The site on this LytR/AlgR family transcriptional regulator is crowded with arginine and lysine. Their charged tips are costly to take out of water, while their long stems are largely hydrophobic, and an antibody Fv that covers them has to accommodate both.

Target: MKLICREGDVNLTKDNFVYAESELHYVSIWVLENDALQKYSLRITLDGLEKQITVSDIWRIHKSFLVNATYVKAIRRYGVNLTTGNILSVSRAKYNAIQQKYTEYNRKICK

Starting Fv: VH: DVQLQESGPSLVKPSQTLSLTCSVTGDSITSDDWSWIRKFPGNRLEYMGFVDFDGETDYNPSLKSRISITRDTSKNQYYLDLNSVTTEDTATYYCANEDGDYWGQGTLVTVSA VL: DIVLTQSPATLSVTPGNSVSLSCRASQSISNYLHWYQQKSHESPRLLIKYASTLMSGIPSRFSGSGSGTDFTLSINSVETEDFGMYFCQQDYGTVLTFGGGTKLEIK

The predicted pose of the binder on its target:
């Protein structure tokens, strides 16, 4: 999936997309490149990005965050820990549903 | 600027359903999480529950069997329904965003025969 | 549920003096403690988030401190506009709860 961003063009895959974050008038997309997170910015809403994104297993965990399930390390009451070391806020209403998604995802990939 | 305004009846009879509307202007209700809080006589505050940006809800367990929070994105409104009220439900009801940045003015609801 | 105990229930102060308001949690809540002011006939107003982060537009005479179970809201040189109710609130637990409040009143 190709995106035209402020920093340049990026091709999102299920392997390089880590998370997206809404900031005022922009969405920042954090992409894993050469074992480092790189930021790409779009003038879009997080709702708009969520509707366009075609990569599988993307979870909306908060009004401000989308996360790729591949990078989820743990789910805690106050946040989602990523394998990259980031900790993202989780909506209180989403917590139980995201925990169930994580359990389901882990069962699926272990098959 | 985001503004919230509660509306609904000021008097409800015991055993009836208390129904309130929060009208939101200045932002879409799909961009935030929205809550109901009430203040009892004697200045005790109680968090009642919320509806999130996707329309999912979470309720205070003490109210779980009686409470419903819903929304209408086309009207940019969200609602409180509290069933089977008693005089102990007499309070000032506030709508607010979950983060606490924006509050309505509050509406006093009296439950009386 | 996590119980927040505020003390004192009422605090009388002469304008110009400084005060501290206490909030104690029944279990550790890290820094997930927030402070609200509510004046008569007004809605609650968020002052402090995460124990110590002062909200935009709140006078610098307000400050918050604490972590774990013991939290303090401080008001340096109380002004007449500061009188009213003060509530702490936590969102660490599965149920959000408020403290019982402290009434700040003129001496």
């Amino acid at each position: 999936m190709k995106l035209i961003c402020r920093e340049g063009d990026v091709n999102l895959t299920k392997d390089n997309f880590v998370y997206a974050e809404s900031e005022l008038h922009y969405v920042s997309i954090w992409v894993l490149e050469n074992d480092a997170l790189q930021k790409y910015s779009l003038r879009i809403t997080l709702d708009g990005l969520e509707k366009q994104i075609t990569v599988s297993d993307i979870w909306r965990i908060h009004k401000s965050f989308l996360v790729n399930a591949t990078y989820v390390k743990a789910i805690r009451r106050y946040g989602v820990n990523l394998t990259t070391g980031n900790i993202l806020s989780v909506s209180r209403a989403k917590y139980n549903a995201i925990q169930q998604k994580y359990t389901e995802y882990n069962r699926k990939i272990c098959k | 600027d985001v503004q919230l305004q509660e509306s609904g009846p000021s008097l409800v009879k015991p055993s009836q359903t208390l129904s309130l509307t929060c009208s939101v202007t200045g932002d879409s209700i799909t961009s935030d999480d929205w809550s109901w809080i009430r203040k009892f006589p004697g200045n005790r505050l109680e968090y009642m529950g919320f509806v999130d940006f996707d329309g999912e809800t979470d309720y205070n367990p003490s109210l779980k069997s009686r409470i419903s929070i819903t929304r209408d994105t086309s009207k940019n409104q969200y609602y409180l329904d509290l069933n089977s009220v008693t005089t102990e439900d007499t309070a000032t009801y506030y709508c607010a965003n979950e983060d606490g940045d924006y509050w309505g003015q509050g509406t006093l609801v009296t439950v009386s025969a | 549920d996590i119980v927040l105990t505020q003390s004192p229930a009422t605090l009388s102060v002469t304008p110009g003096n400084s005060v501290s308001l206490s909030c104690r949690a029944s279990q550790s809540i890290s820094n997930y403690l927030h402070w609200y002011q509510q004046k008569s006939h007004e809605s609650p107003r968020l002052l402090i988030k995460y124990a110590s982060t002062l909200m935009s537009g709140i006078p610098s005479r307000f400050s918050g401190s604490g972590s774990g179970t013991d939290f303090t809201l401080s008001i340096n040189s109380v002004e007449t506009e500061d009188f009213g109710m003060y509530f702490c609130q936590q969102d660490y637990g599965t149920v959000l709860t408020f403290g019982g409040g402290t009434k700040l009143e003129i001496k």

All structures and binding changes here are computed predictions, not measurements. Numbering runs sequentially along each chain. Binder residues are marked VH or VL, and unmarked residues belong to the target. Each trial edits the parent sequence, meaning the best design so far.

## Trial 1

With VH D32Q + VH F53T, predicted binding goes down sharply. In the parent sequence, VH Asp32 in CDR-H1 forms a salt bridge with Lys63, and VH Phe53 in CDR-H2 rests against Arg60, His62, Lys63 and Lys94. The variant has no reliable pose, so the lost charge and the lost ring are both suspects.

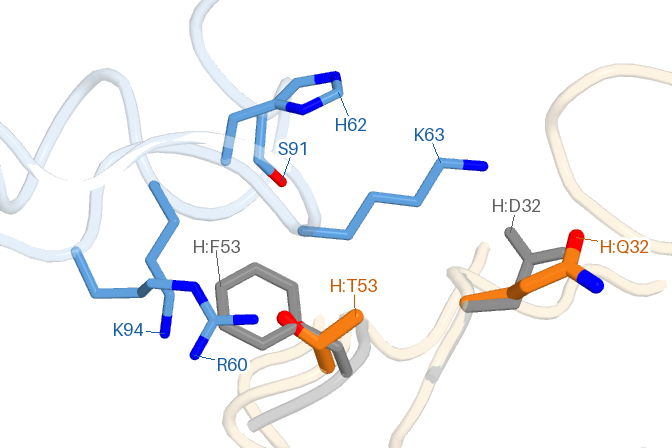
VH F53T + VH D32Q overlaid on the parent pose near Arg60, His62, Lys63 and Lys94, with old side chains gray, new ones orange and target residues blue. The close-ups each come from a single predicted structure, whose polar contacts are dashed; some don't hold up in repeat predictions, and the text doesn't count them.

## Trial 2

VH S31E + VH E98D + VL Y32R seems to help predicted binding. In CDR-H3, VH Glu98 only grazes Arg92, whereas the shorter aspartate forms a salt bridge with it. VL Arg32 in CDR-L1 keeps the tyrosine's contact with Tyr78 and adds a hydrogen bond to that residue's backbone. VH position 31 stays at the fringe of Lys63. Either new bond could explain the gain, and all three edits carry forward.

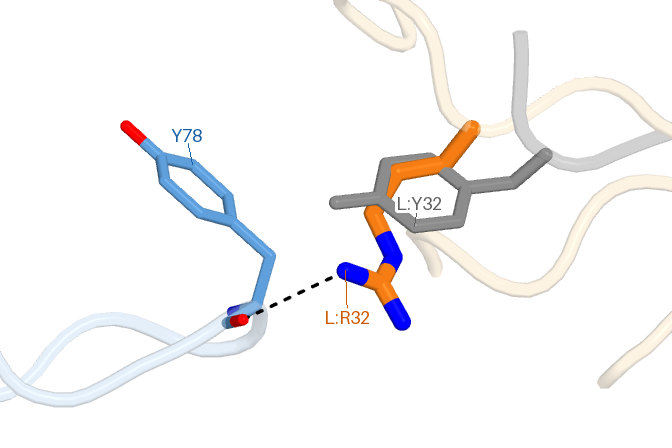
VL Y32R beside Tyr78.

## Trial 3

For VH T57M + VH D98Q + VL R32Y + VL L96E, modelled binding is much lower. The edits remove both side chains that just gained bonds, and put a charge where VL Leu96 in CDR-L3 lies against Arg92. VH Thr57 only brushes Ala93 beforehand. With the new pose uncertain, the blame cannot be divided.

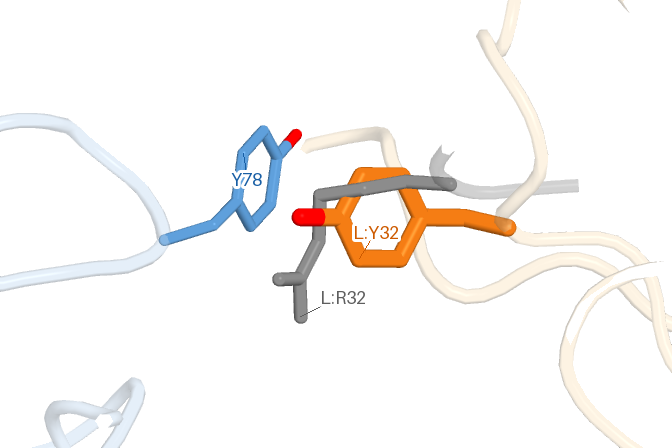
VL R32Y beside Tyr78.

## Trial 4

VH D52W + VL L96Q renders the Fv a far weaker binder in the prediction. VH Asp52 touches Ala93 and pairs with Lys94, so a bulky, neutral tryptophan plausibly fits badly. Glutamine also replaces the hydrophobic leucine beside Arg92. No dependable structure emerges to test either explanation.

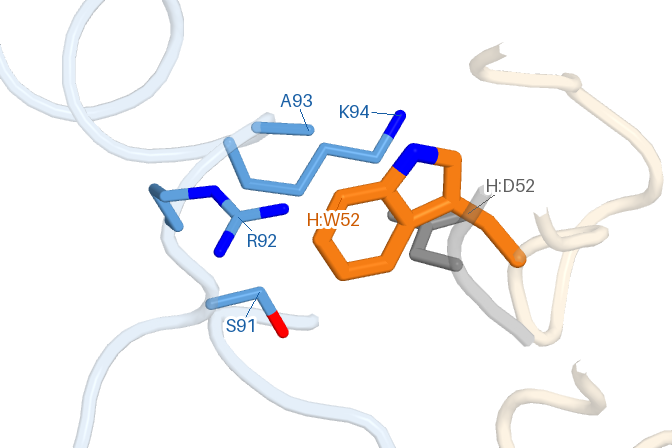
VH D52W near Ser91, Arg92, Ala93 and Lys94.

## Trial 5

Under VH D32V + VH D52E + VH D58N, computed affinity drops steeply. Valine cannot keep the salt bridge to Lys63, glutamate lengthens the acid facing Lys94, and asparagine neutralizes a residue touching Ala93. The variant cannot be placed confidently, but disturbed charge pairing is a reasonable guess.

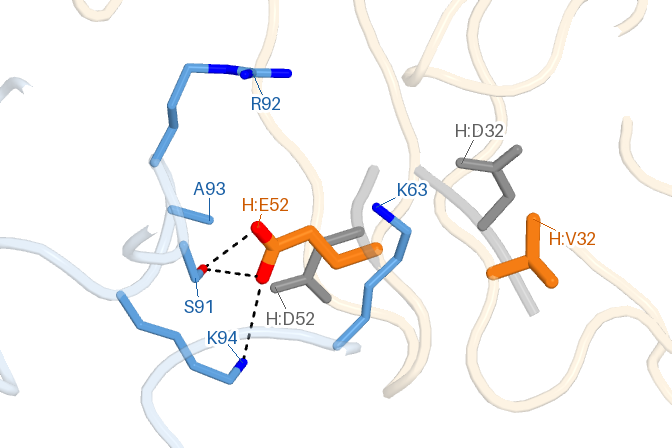
VH D52E + VH D32V near Lys63, Ala93 and Lys94.

## Trial 6

With VH D58Y + VL S30E + VL N31G + VL L96I, predicted binding goes up. VH Tyr58 covers Arg92 as well as Ala93, and a ring is well suited to an arginine's stem and flat head. VL Ile96 preserves the packing against Arg92, while VL positions 30 and 31 make no lasting contact before or after.

Arg92 also changes partners. It loses a hydrogen bond with VH Tyr47 and the salt bridge with VH Asp98, but gains backbone hydrogen bonds from VL Asp91, VL Gly93 and VL Thr94. All four edits enter the parent sequence.

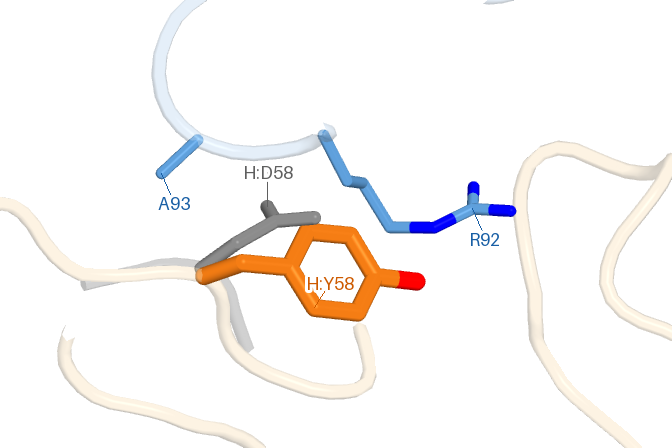
VH D58Y beside Arg92 and Ala93.

## Trial 7

VH E56Q + VH D99S + VL D91P + VL T94R seems to hurt modelled binding badly. The VH Glu56 salt bridge to Lys94 becomes a simple hydrogen bond, and the VH Asp99 bridge to Lys63 disappears. Both VL positions retain their backbone bonds to Arg92. This points toward charge as the cause, since three acids leave and an arginine arrives opposite a positive surface.

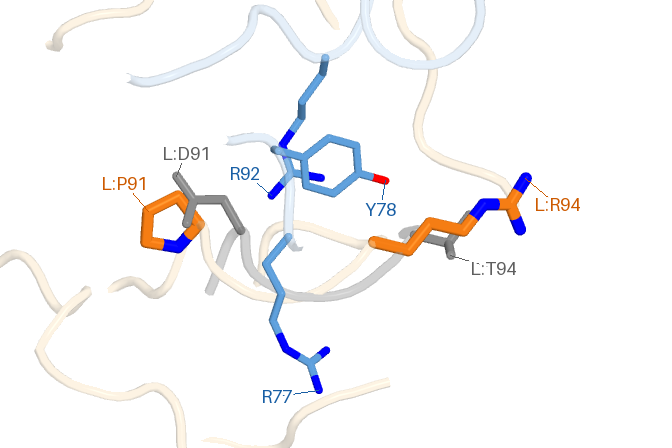
VL T94R + VL D91P near Arg77, Tyr78 and Arg92.

## Trial 8

For VH D32Y + VH F53D + VH T57W, expected binding is far lower. As in trial 1, an acid paired with Lys63 and the broadly packed phenylalanine go together, and no trustworthy pose results. An acid at VH position 53 apparently does not compensate, despite its basic neighbours. The tryptophan's role is unknown.

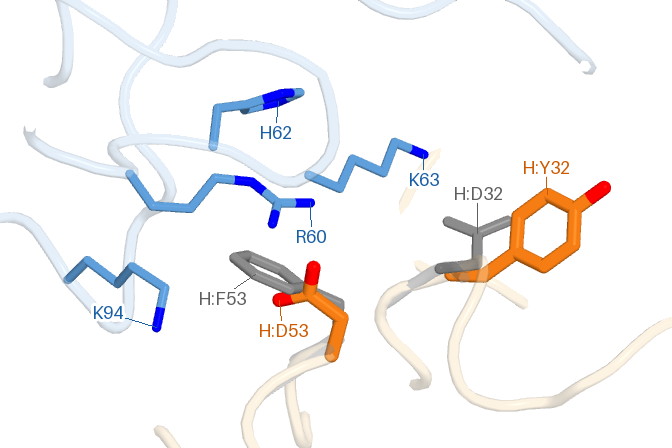
VH F53D + VH D32Y overlaid on the parent pose near Arg60, His62, Lys63 and Lys94.

## Trial 9

VH F53M + VL D91I + VL G93S leaves the Fv with much weaker predicted binding. Flexible methionine may not reproduce the ring's packing, and both VL edits alter residues whose backbones hold Arg92. The new geometry is unresolved, so these remain inferences.

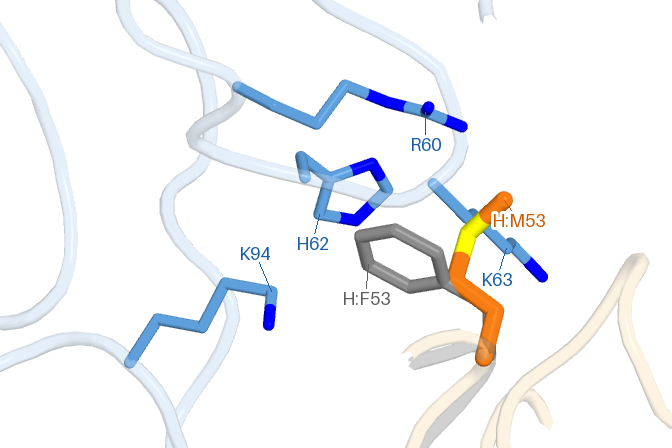
VH F53M overlaid on the parent pose near Arg60, His62, Lys63 and Lys94.

## Trial 10

Under VH I29V + VH F50V, computed affinity goes up. VH Phe50 lies against Arg92 and Ala93, yet its smaller replacement makes no steady contact, and neither residue at VH position 29 does. The gains appear elsewhere: VH Asp33 hydrogen-bonds to Ser91, and VL Glu30, inherited from trial 6, forms a salt bridge with Arg76. Removing bulk may let the surfaces settle differently. Both edits are kept.

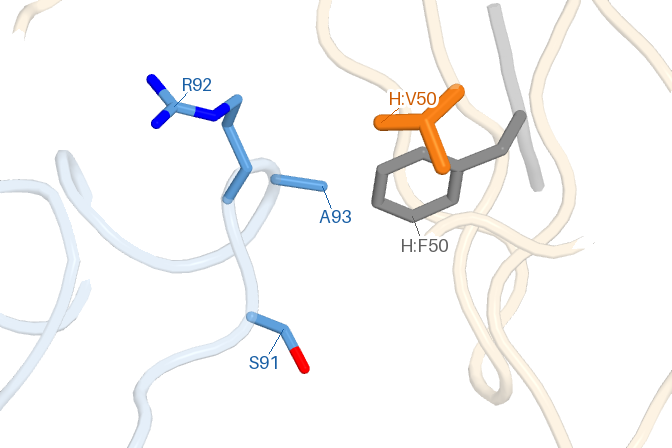
VH F50V near Ser91, Arg92 and Ala93.

## Trial 11

With VH D33L + VL E30D + VL I96D, predicted binding falls a long way. Leucine cannot form the side-chain hydrogen bond to Ser91. VL Asp30 may be too short to reach Arg76 and Tyr78 as glutamate does, and VL Asp96 removes a hydrophobic partner of Arg92. The pose is too uncertain to show which matters.

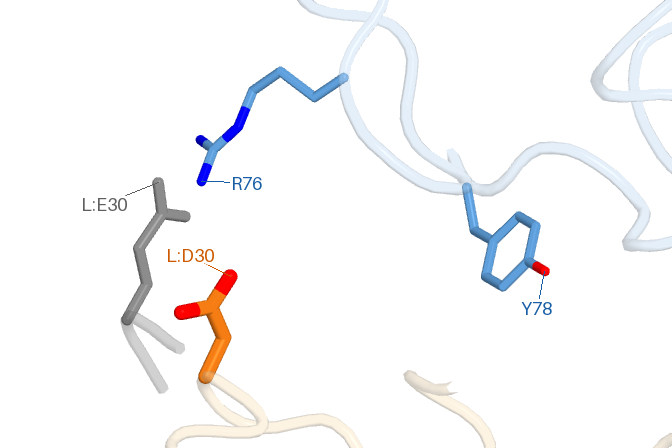
VL E30D near Arg76 and Tyr78.

## Trial 12

VH F53G + VH E56Y + VL R32E + VL G93S appears to damage modelled binding severely. Glycine gives up all the phenylalanine's packing. VH Tyr56 touches Ala93, Lys94 and Ala97 but forfeits a salt bridge. VL Glu32 still meets Tyr78, whereas VL Ser93 loses the backbone bond to Arg92. VH Glu31 and VH Asp54 also end up near the target's Asp47, where they are probably repelled.

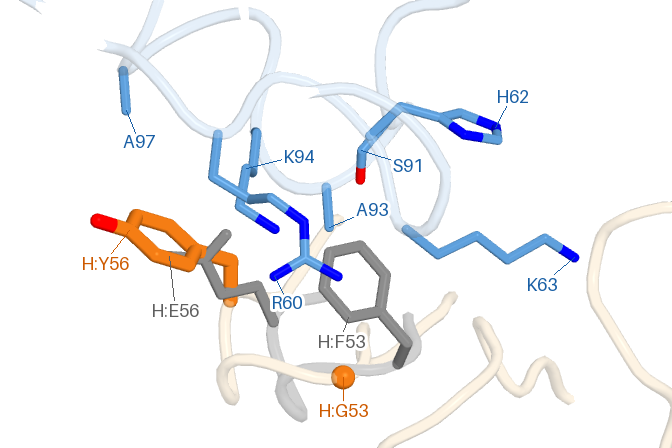
VH F53G + VH E56Y near Arg60, His62, Lys63, Ala93, Lys94 and Ala97.

## Trial 13

For VH D33E + VH V50F + VL D91S, computed binding is much lower. VH Glu33 keeps the bond to Ser91 and reaches Lys63, and the restored VH Phe50 again meets Arg92 and Ala93. However, VL Ser91 loses Arg92, and VL Glu30 loses Arg76 and Tyr78. Together with trial 10, this suggests that bulk at VH position 50 costs contacts elsewhere, though neither trial isolates it.

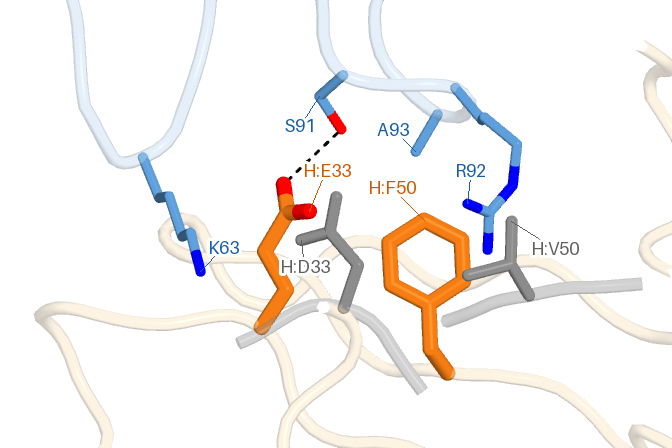
VH D33E + VH V50F near Lys63, Ser91, Arg92 and Ala93.

## Trial 14

VH F53L + VH Y58D + VL G93D makes the Fv far less potent in predicted binding. Leucine retains only the Lys63 contact, and VH Asp58 touches Ala93 but not Arg92. VL Asp93 loses the backbone bond to Arg92, as serine does, hinting that the loop relies on glycine's flexibility or small size.

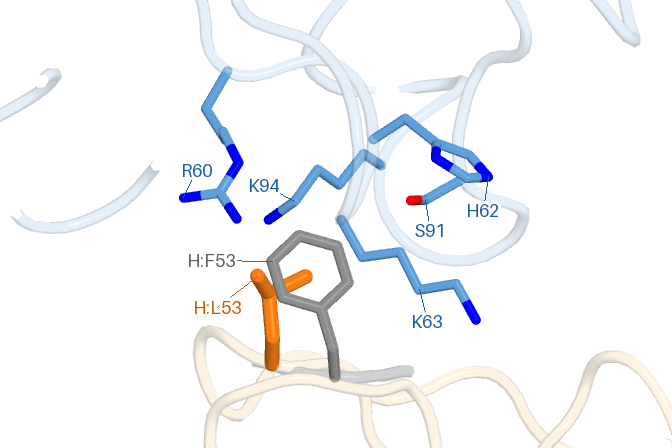
VH F53L near Arg60, His62, Lys63 and Lys94.

## Trial 15

Under VH E31D + VH D33L + VL R32K + VL D91N, expected affinity goes down markedly. VH Glu31 is peripheral, but leucine again removes the partner of Ser91, and the VL edits change residues contacting Tyr78 and Arg92. Without a credible pose, the contacts cannot settle the cause.

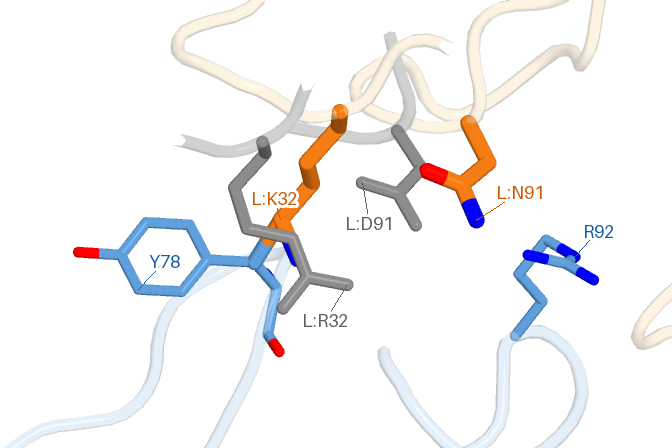
VL D91N + VL R32K near Tyr78 and Arg92.

## What the target asks of a binder

The best design comes from trial 10 and includes the edits of trials 2 and 6. It is predicted to bind far better than the start, with a confidently modelled interface.

Final Fv: VH: DVQLQESGPSLVKPSQTLSLTCSVTGDSVTEDDWSWIRKFPGNRLEYMGVVDFDGETYYNPSLKSRISITRDTSKNQYYLDLNSVTTEDTATYYCANDDGDYWGQGTLVTVSA VL: DIVLTQSPATLSVTPGNSVSLSCRASQSIEGRLHWYQQKSHESPRLLIKYASTLMSGIPSRFSGSGSGTDFTLSINSVETEDFGMYFCQQDYGTVITFGGGTKLEIK

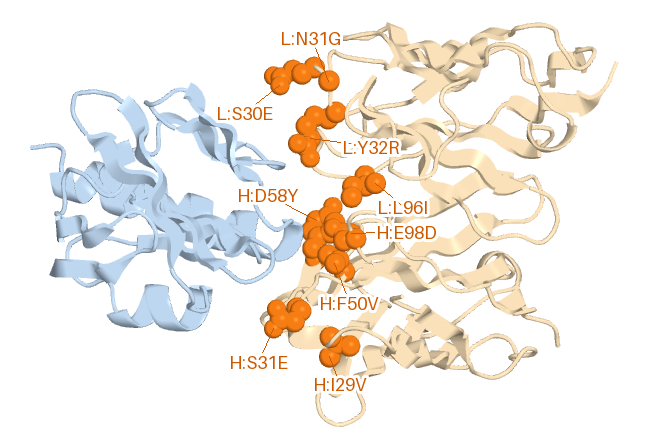
The final complex, with the target pale blue, the binder pale orange and side chains that differ from the start as orange spheres.

The predictions favor acids placed against particular bases: VH Asp32 and VH Asp99 at Lys63; VH Asp52, VH Asp54 and VH Glu56 at Lys94; and VL Glu30 at Arg76. VH Asp33 adds a hydrogen bond to Ser91.

They also favor aromatic packing, with VH Phe53 across Arg60, His62, Lys63 and Lys94, and VH Tyr58 over Arg92 and Ala93. VL Arg32 and VL Tyr92 lie against Tyr78. Arg92 is further held by hydrophobic VL Ile96 and the backbone of VL Asp91, VL Gly93 and VL Thr94.

The same predictions argue against neutralizing the paired acids, replacing VH Phe53 or VL Gly93, making VL position 96 polar, or restoring bulk at VH position 50. Extra negative charge does not appear to replace lost packing. Every trial combines edits, so each preference remains an inference.